The target is a small protein encoded by extrachromosomal DNA RGI00267 of an uncultured bacterium.

Target sequence: MTYNVYSIRDHLTGFLQPVVEQSDPVALRNFSLTINRYPKEQGHTLTTWRPSDFDFFRIGTFNTDTGELVAEQPPMLIASGLSVVDKEDSNG

The binder was a nanobody, starting from: EVQLVESGGGLVQAGESLRLSCAASGSDESFLMLGWYRQPPGKQREGVAAIYHDDYPQYAESVKGRFAISKANAKNTVYLQMNSLRPEDTAVYYCKVLDGRGEYWGQGTQVTVSS

Computed backbone of the complex, before any changes:
């Protein structure tokens, strides 16, 4: 089975620890949750958390049958952090 | 509609330089990414270089240190400076841009490097 490999790029520090997901929509949902929950879950940060400082990239593929890791060059920009920012939660 | 026009290709000797240009028109949105891809004879198209909306460049390993991507102040033109060209750089070079609606490709410009 082939998984996609993703990484959030912090404009200041570079690409963060990569993750694998089955598809771009699943990865994008998880990125969106990360952007919107990170300040709450990390409490106080040393730097201001700004969604516009982060971009979400697909950087390659990983095949679980063969172990092959293949880079996507250049990385594919899936979304900017700003494009996934929620407003405050609303209750229904 | 976004229209892309590549130029600057040609025939050169190994070790020489070329500068490719890609002029984009027809979009009223900022581009998230502008880049260059190439298709060598008889091979699949491969990535060469990209510059993202935060002016961050990325290069394929085979061209690092020899090629440089940049964009004009108007942000509608992307350039690829190709130095120390080798015969294996021979390909049709395509411009690609990405905006909020999708990706767009140019028709390509031929670069031929003879030994």
């Amino acid at each position: 089975m082939t998984y996609n490999v993703y990484s959030i790029r912090d404009h200041l520090t570079g690409f963060l620890q990569p993750v694998v997901e089955q598809s771009d929509p699943v990865a994008l949902r998880n990125f969106s949750l990360t952007i919107n929950r990170y300040p709450k879950e990390q409490g106080h940060t040393l730097t201001t958390w700004r969604p516009s400082d982060f971009d979400f990239f697909r950087i390659g593929t990983f095949n679980t049958d063969t172990g092959e890791l293949v880079a996507e060059q250049p990385p594919m920009l899936i979304a900017s952090g700003l494009s996934v920012v929620d407003k405050e939660d609303s209750n229904g | 509609e976004v229209q892309l026009v590549e130029s600057g290709g040609g025939l050169v000797q190994a070790g020489e330089s070329l500068r490719l240009s890609c002029a984009a028109s027809g979009s009223d949105e900022s581009f998230l990414m502008l880049g260059w891809y190439r298709q060598p004879p008889g091979k699949q198209r491969e990535g060469v270089a990209a510059i993202y909306h935060d002016d961050y460049p990325q290069y394929a390993e085979s061209v690092k240190g020899r090629f440089a991507i940049s964009k004009a102040n108007a942000k509608n033109t992307v350039y690829l400076q190709m130095n120390s060209l080798r015969p294996e750089d021979t390909a049709v070079y395509y411009c690609k841009v990405l905006d909020g609606r999708g990706e767009y490709w140019g028709q390509g410009t031929q670069v031929t490097v003879s030994s």

The target site combined a hydrophobic patch (Phe57, Pro74, Pro75, Leu77) with a more polar flank (Arg9, His11, Asp55). The nanobody initially engaged it mostly through CDR2. Residues are numbered sequentially along each chain, without an antibody scheme. All structures and binding outcomes here were computed rather than measured.

## Variant 1: Y56R

Computed against the starting design, Y56R was strongly negative for binding. Tyr56 in CDR2 had rested against target Arg9 and Phe15, and with arginine there the nanobody could not be placed reliably. Trading an aromatic ring for a positive charge beside Arg9 may have been the cause.

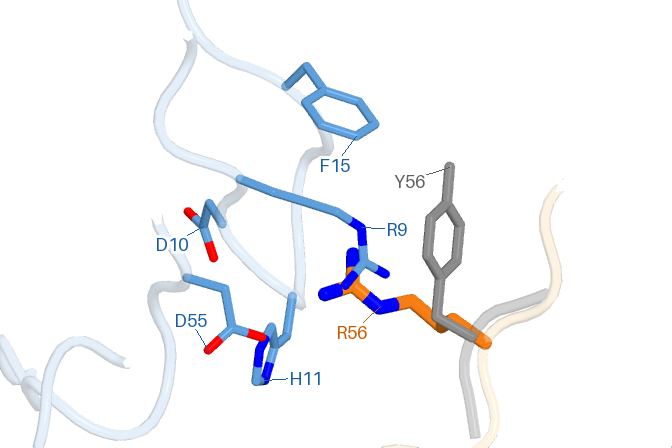
Y56R overlaid on the earlier pose near target Arg9 and Phe15, with the old side chain gray, the new one orange and target residues blue. Only one of the repeated predictions is pictured each time, with dashes for its possible hydrogen bonds; the text counts only contacts that most of the models share.

## Variant 2: Y52N

Next came Y52N, which badly hurt predicted binding. Tyr52 in CDR2 had lain against target Phe57 and Leu77 and hydrogen-bonded to the Pro75 backbone. Asparagine gave no convincing complex, presumably being too short and polar to cover that patch.

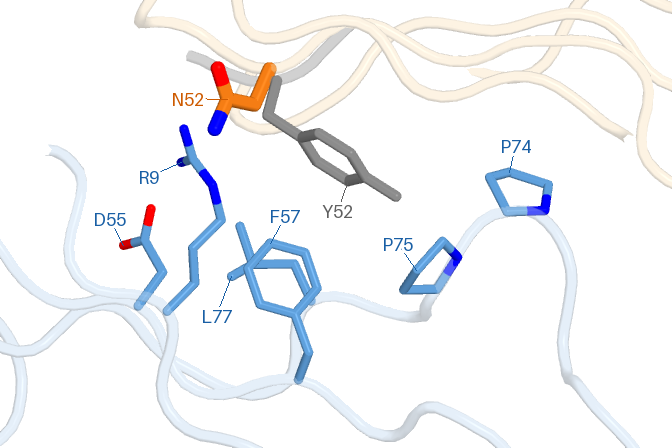
Y52N overlaid on the earlier pose, with target Phe57, Pro75 and Leu77.

## Variant 3: M33Q and Y56R

M33Q with Y56R was predicted to make a looser binder than the working design. Met33 in CDR1 had no stable contact to lose, whereas Tyr56 had met target Arg9 and Phe15. The pose was uncertain, and Y56R was the likelier culprit, given its effect alone.

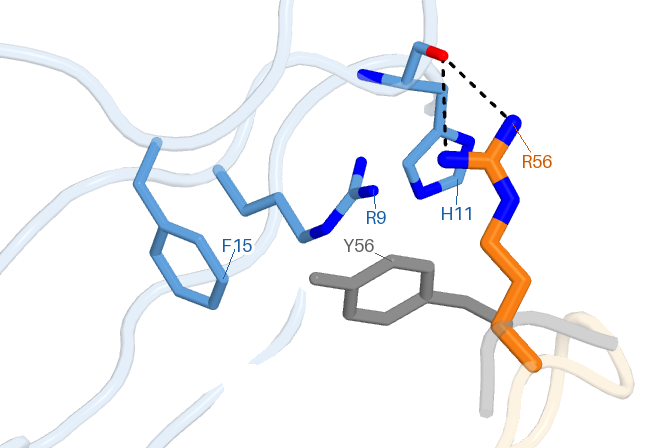
Y56R beside target Arg9, His11 and Phe15.

## Variant 4: Y59F

Y59F made essentially no difference to modelled binding and was not kept. Either ring at this CDR2 position only grazed target Gln73, so the hydroxyl appeared dispensable.

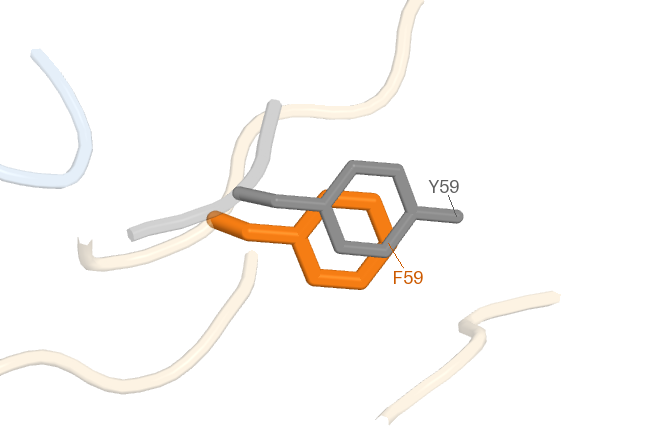
Y59F, with no target residue near enough to draw.

## Variant 5: F31I

With F31I, affinity was expected to hold about steady. Neither side chain at this CDR1 position made lasting contact with the target, and Phe31 stayed.

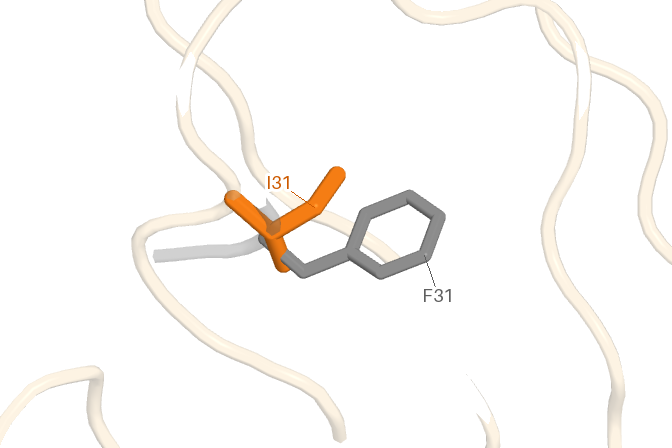
F31I, with no target residue within drawing range.

## Variant 6: D54N and Y56S

Computed against the working design, D54N with Y56S was strongly negative for binding. Asp54 in CDR2 had formed a salt bridge with target Arg9 and touched His11, while Tyr56 had leaned on Arg9 and Phe15. No dependable pose remained, perhaps because Arg9 lost both partners at once.

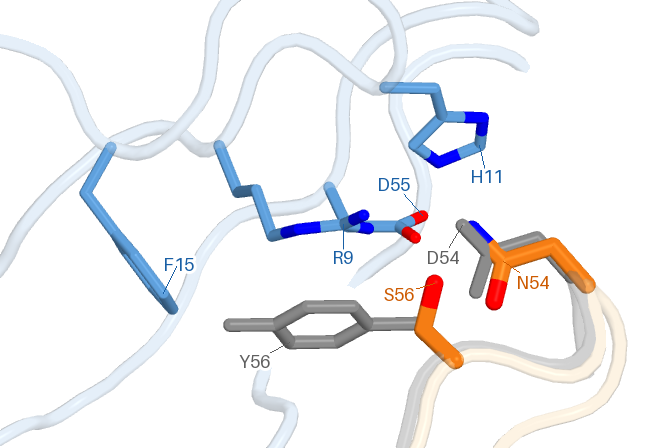
D54N and Y56S overlaid on the earlier pose, with target Arg9, His11 and Phe15.

## Variant 7: H53K and D54H

Consider H53K with D54H, which severely hurt predicted binding. His53 in CDR2 had hydrogen-bonded to target Asp55, and its neighbour Asp54 had paired with target Arg9. Lysine might in principle suit an acidic partner, but no reliable complex emerged, and the two effects could not be separated.

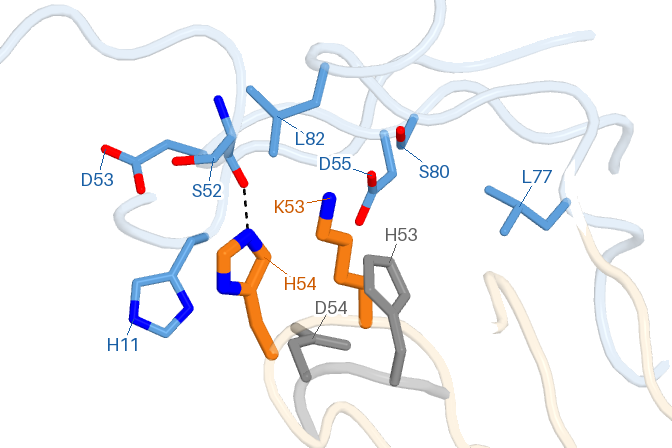
H53K and D54H near target His11, Asp53 and Asp55.

## Variant 8: Y52V and L98Y

Y52V with L98Y gave a far looser binder in the prediction. Both Tyr52 and CDR3's Leu98 had contacted target Leu77, and the variant found no settled position. Valine probably could not replace the ring or its hydrogen bond, though the extra bulk at 98 may also have mattered.

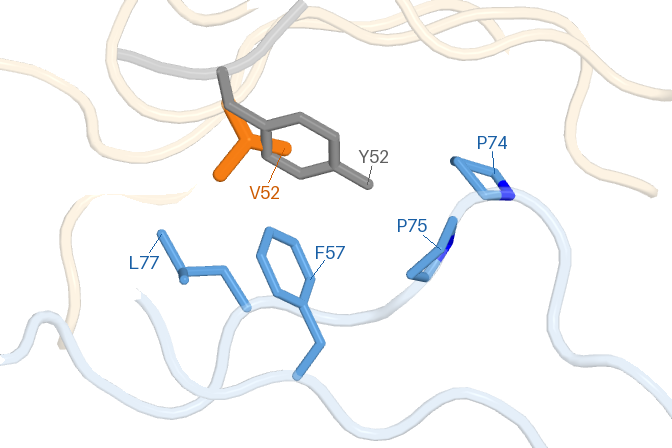
Y52V overlaid on the earlier pose, with target Phe57, Pro75 and Leu77.

## Variant 9: M33Q and K96R

M33Q with K96R improved predicted binding, and both entered the working design. Unlike Met33, Gln33 sat against target Leu77 and hydrogen-bonded to its backbone. In CDR3, Lys96 had only brushed target Met76, whereas Arg96 lay against it and also bonded to the Leu77 backbone. Satisfying main-chain polar groups plausibly helped, though neither substitution was tested alone.

Elsewhere, binder Leu32 gained contact with target Ser80, and binder Tyr37 and Trp105 with Met76. Binder Asp54 left target His11, and Tyr56 drew away from Arg9 and Phe15.

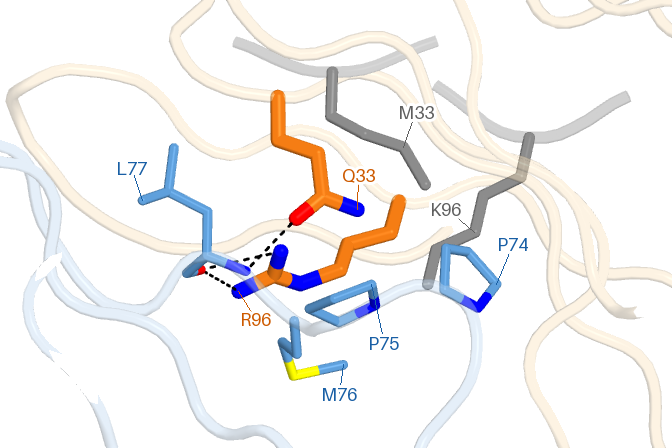
M33Q and K96R beside target Met76 and Leu77.

## Variant 10: Y52K

With Y52K, affinity was expected to fall sharply. The tyrosine's contacts with target Phe57, Leu77 and Pro75 gave way to an undefined pose. A flexible, charged side chain was presumably a poor match for this hydrophobic surface.

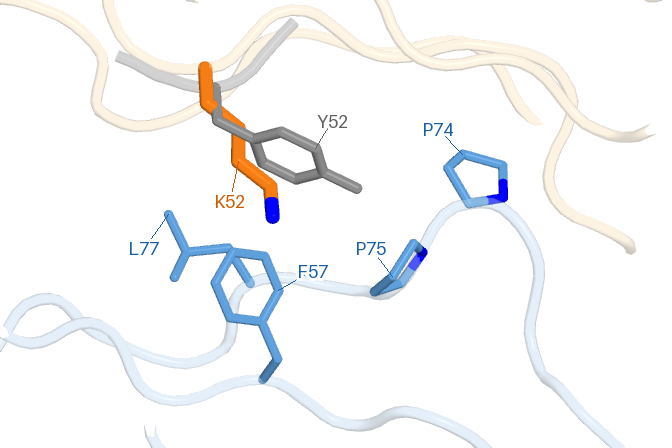
Y52K overlaid on the earlier pose, with target Phe57, Pro75 and Leu77.

## Variant 11: Y52D and G100S

Computed against the working design, Y52D with G100S was strongly negative for binding. No trustworthy pose was found. Gly100 in CDR3 had merely skimmed target Ser83, so suspicion fell mainly on replacing Tyr52 with a carboxylate beside target Phe57 and Leu77.

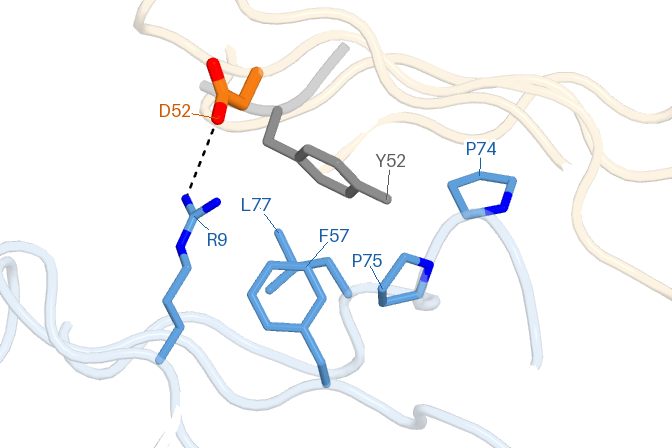
Y52D among target Phe57, Pro75 and Leu77.

## Variant 12: G100L

Then came G100L, which helped predicted binding and was carried forward. Where glycine had scarcely reached target Ser83, leucine settled against both Leu82 and Ser83. It probably added nonpolar contact at the edge of the site.

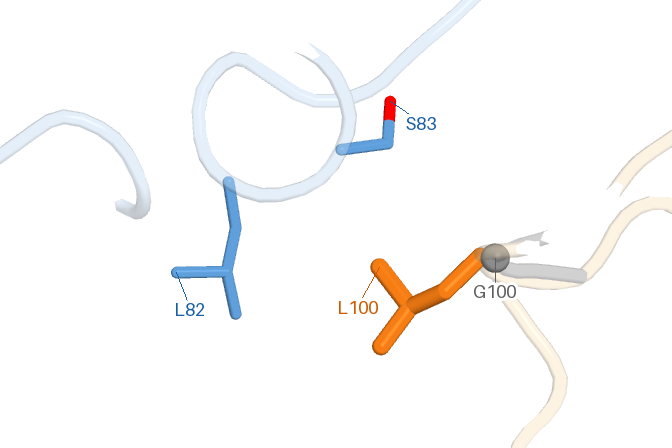
G100L beside target Leu82 and Ser83.

## Variant 13: Q33M and R96L

Q33M with R96L was predicted to make a much looser binder. Met33 contacted target Met76 and Leu77, and Leu96 only grazed Met76, while both hydrogen bonds to the Leu77 backbone disappeared. The pose shifted, separating binder Leu32, Tyr37 and Leu100 from target Ser80, Met76 and Leu82, respectively. Hydrophobic contact alone apparently could not stand in for the polar pair.

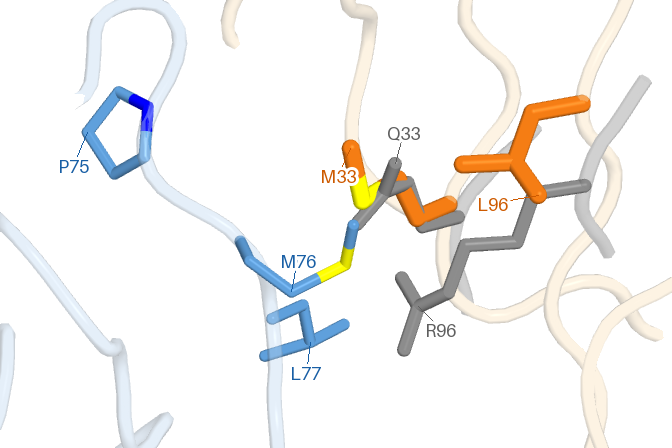
Q33M and R96L near target Pro75, Met76 and Leu77.

## Variant 14: Y56R

On this background, Y56R greatly impaired modelled binding. Tyr56 had no persistent contact by then, and Arg56 made a salt bridge with target Asp55, but in a different pose. Lost tyrosine contacts could not explain this result; arginine may instead have disfavoured the original arrangement.

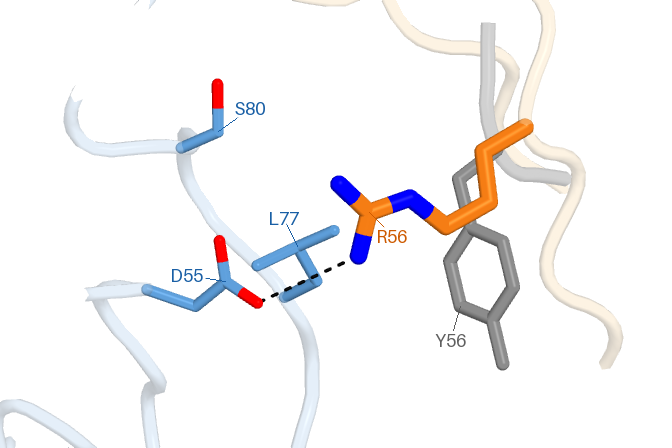
Y56R with the earlier binder overlaid on the new pose, near target Asp55, Leu77 and Ser80.

## Variant 15: Q58A and L98D

With Q58A and L98D, affinity was expected to rise, and both were kept. Gln58 in CDR2 had been hydrogen-bonding to target Gln73, whereas alanine only brushed Pro74 and Pro75. Asp98 gave up the leucine's contact with target Leu77. Binder Arg96 also lost its backbone hydrogen bond, and Leu32 and Tyr37 parted from target Ser80 and Met76.

In return, binder Tyr56 regained target Arg9, and binder Asp54 regained His11, although it came close to the like charge of target Asp55. CDR2 may have seated better, but the contacts did not clearly explain the gain.

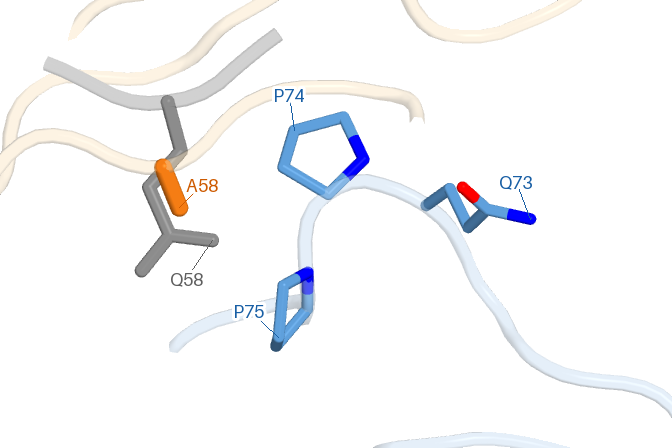
Q58A near target Gln73, Pro74 and Pro75.

## Variant 16: A58L and Y59I

Computed against the working design, A58L with Y59I was negative for binding. Leu58 made fuller contact than alanine, reaching target Phe15 and Pro75, while Ile59 lost the tyrosine's light touch on Gln73 and Pro74. Either bulk at 58 or branching at 59 might have disturbed CDR2.

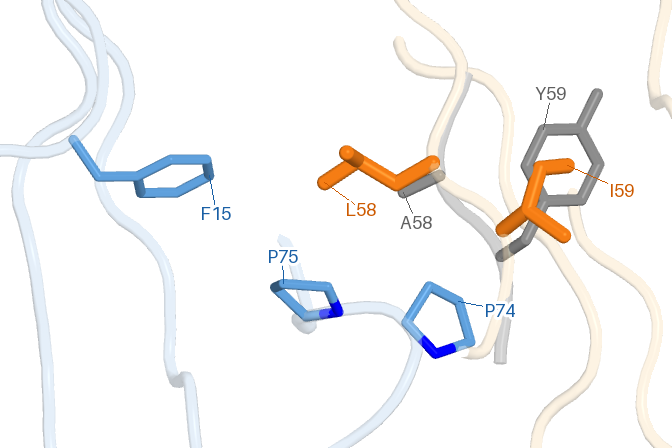
A58L and Y59I near target Phe15, Pro74 and Pro75.

## Variant 17: Y52V and Y56K

Take Y52V with Y56K, which badly hurt predicted binding. It removed one ring from target Phe57 and Leu77, along with the bond to Pro75, and another from Arg9. The complex could not be modelled with confidence, in keeping with earlier losses at both positions.

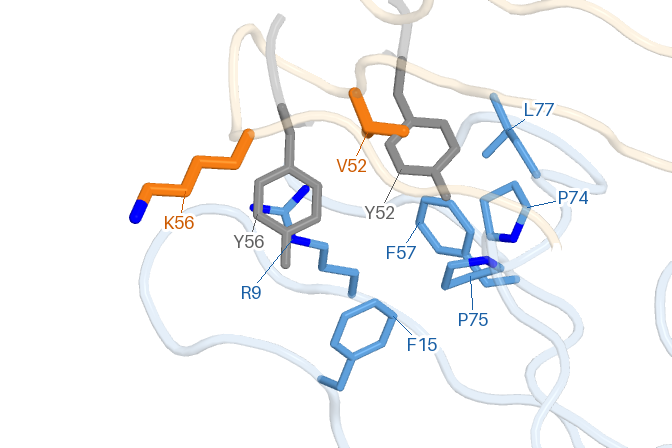
Y52V and Y56K with target Arg9, Phe15, Phe57 and Leu77.

## The resulting design

The best design was variant 15, carrying M33Q, Q58A, K96R, L98D and G100L. Its predicted binding was far better than that of the starting design, and its interface was modelled with moderate confidence.

Final sequence: EVQLVESGGGLVQAGESLRLSCAASGSDESFLQLGWYRQPPGKQREGVAAIYHDDYPAYAESVKGRFAISKANAKNTVYLQMNSLRPEDTAVYYCRVDDLRGEYWGQGTQVTVSS

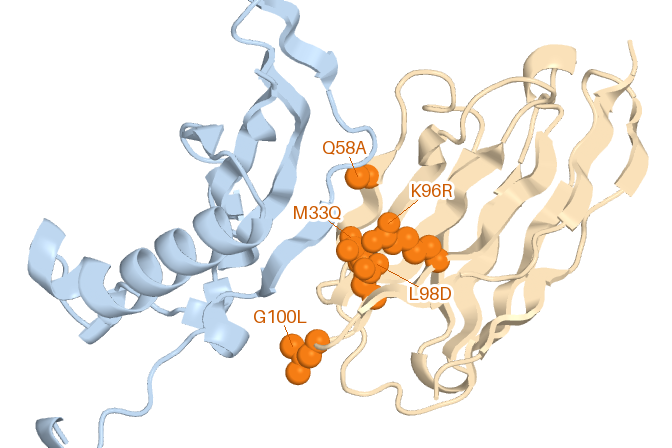
The final complex, with the target pale blue, the binder pale orange and the substituted side chains as orange spheres.

Above all, the predictions favoured keeping binder Tyr52, whose ring covered target Phe57 and Leu77 while it bonded to the Pro75 backbone. On the polar flank they favoured Tyr56 and an acidic Asp54 facing target Arg9, with His53 bonding to target Asp55, although positions 53 and 54 changed only in combinations.

Along target Met76 and Leu77, they preferred long, hydrogen-bonding side chains, as in the binder's Gln33 and Arg96 pair. Leucine was preferred to glycine at 100, though its contacts were not among the steady ones in the final model, and a small Ala58 was favoured together with Asp98. They argued against small or charged residues at 52, positive charge at 56, and a purely hydrophobic pair at 33 and 96.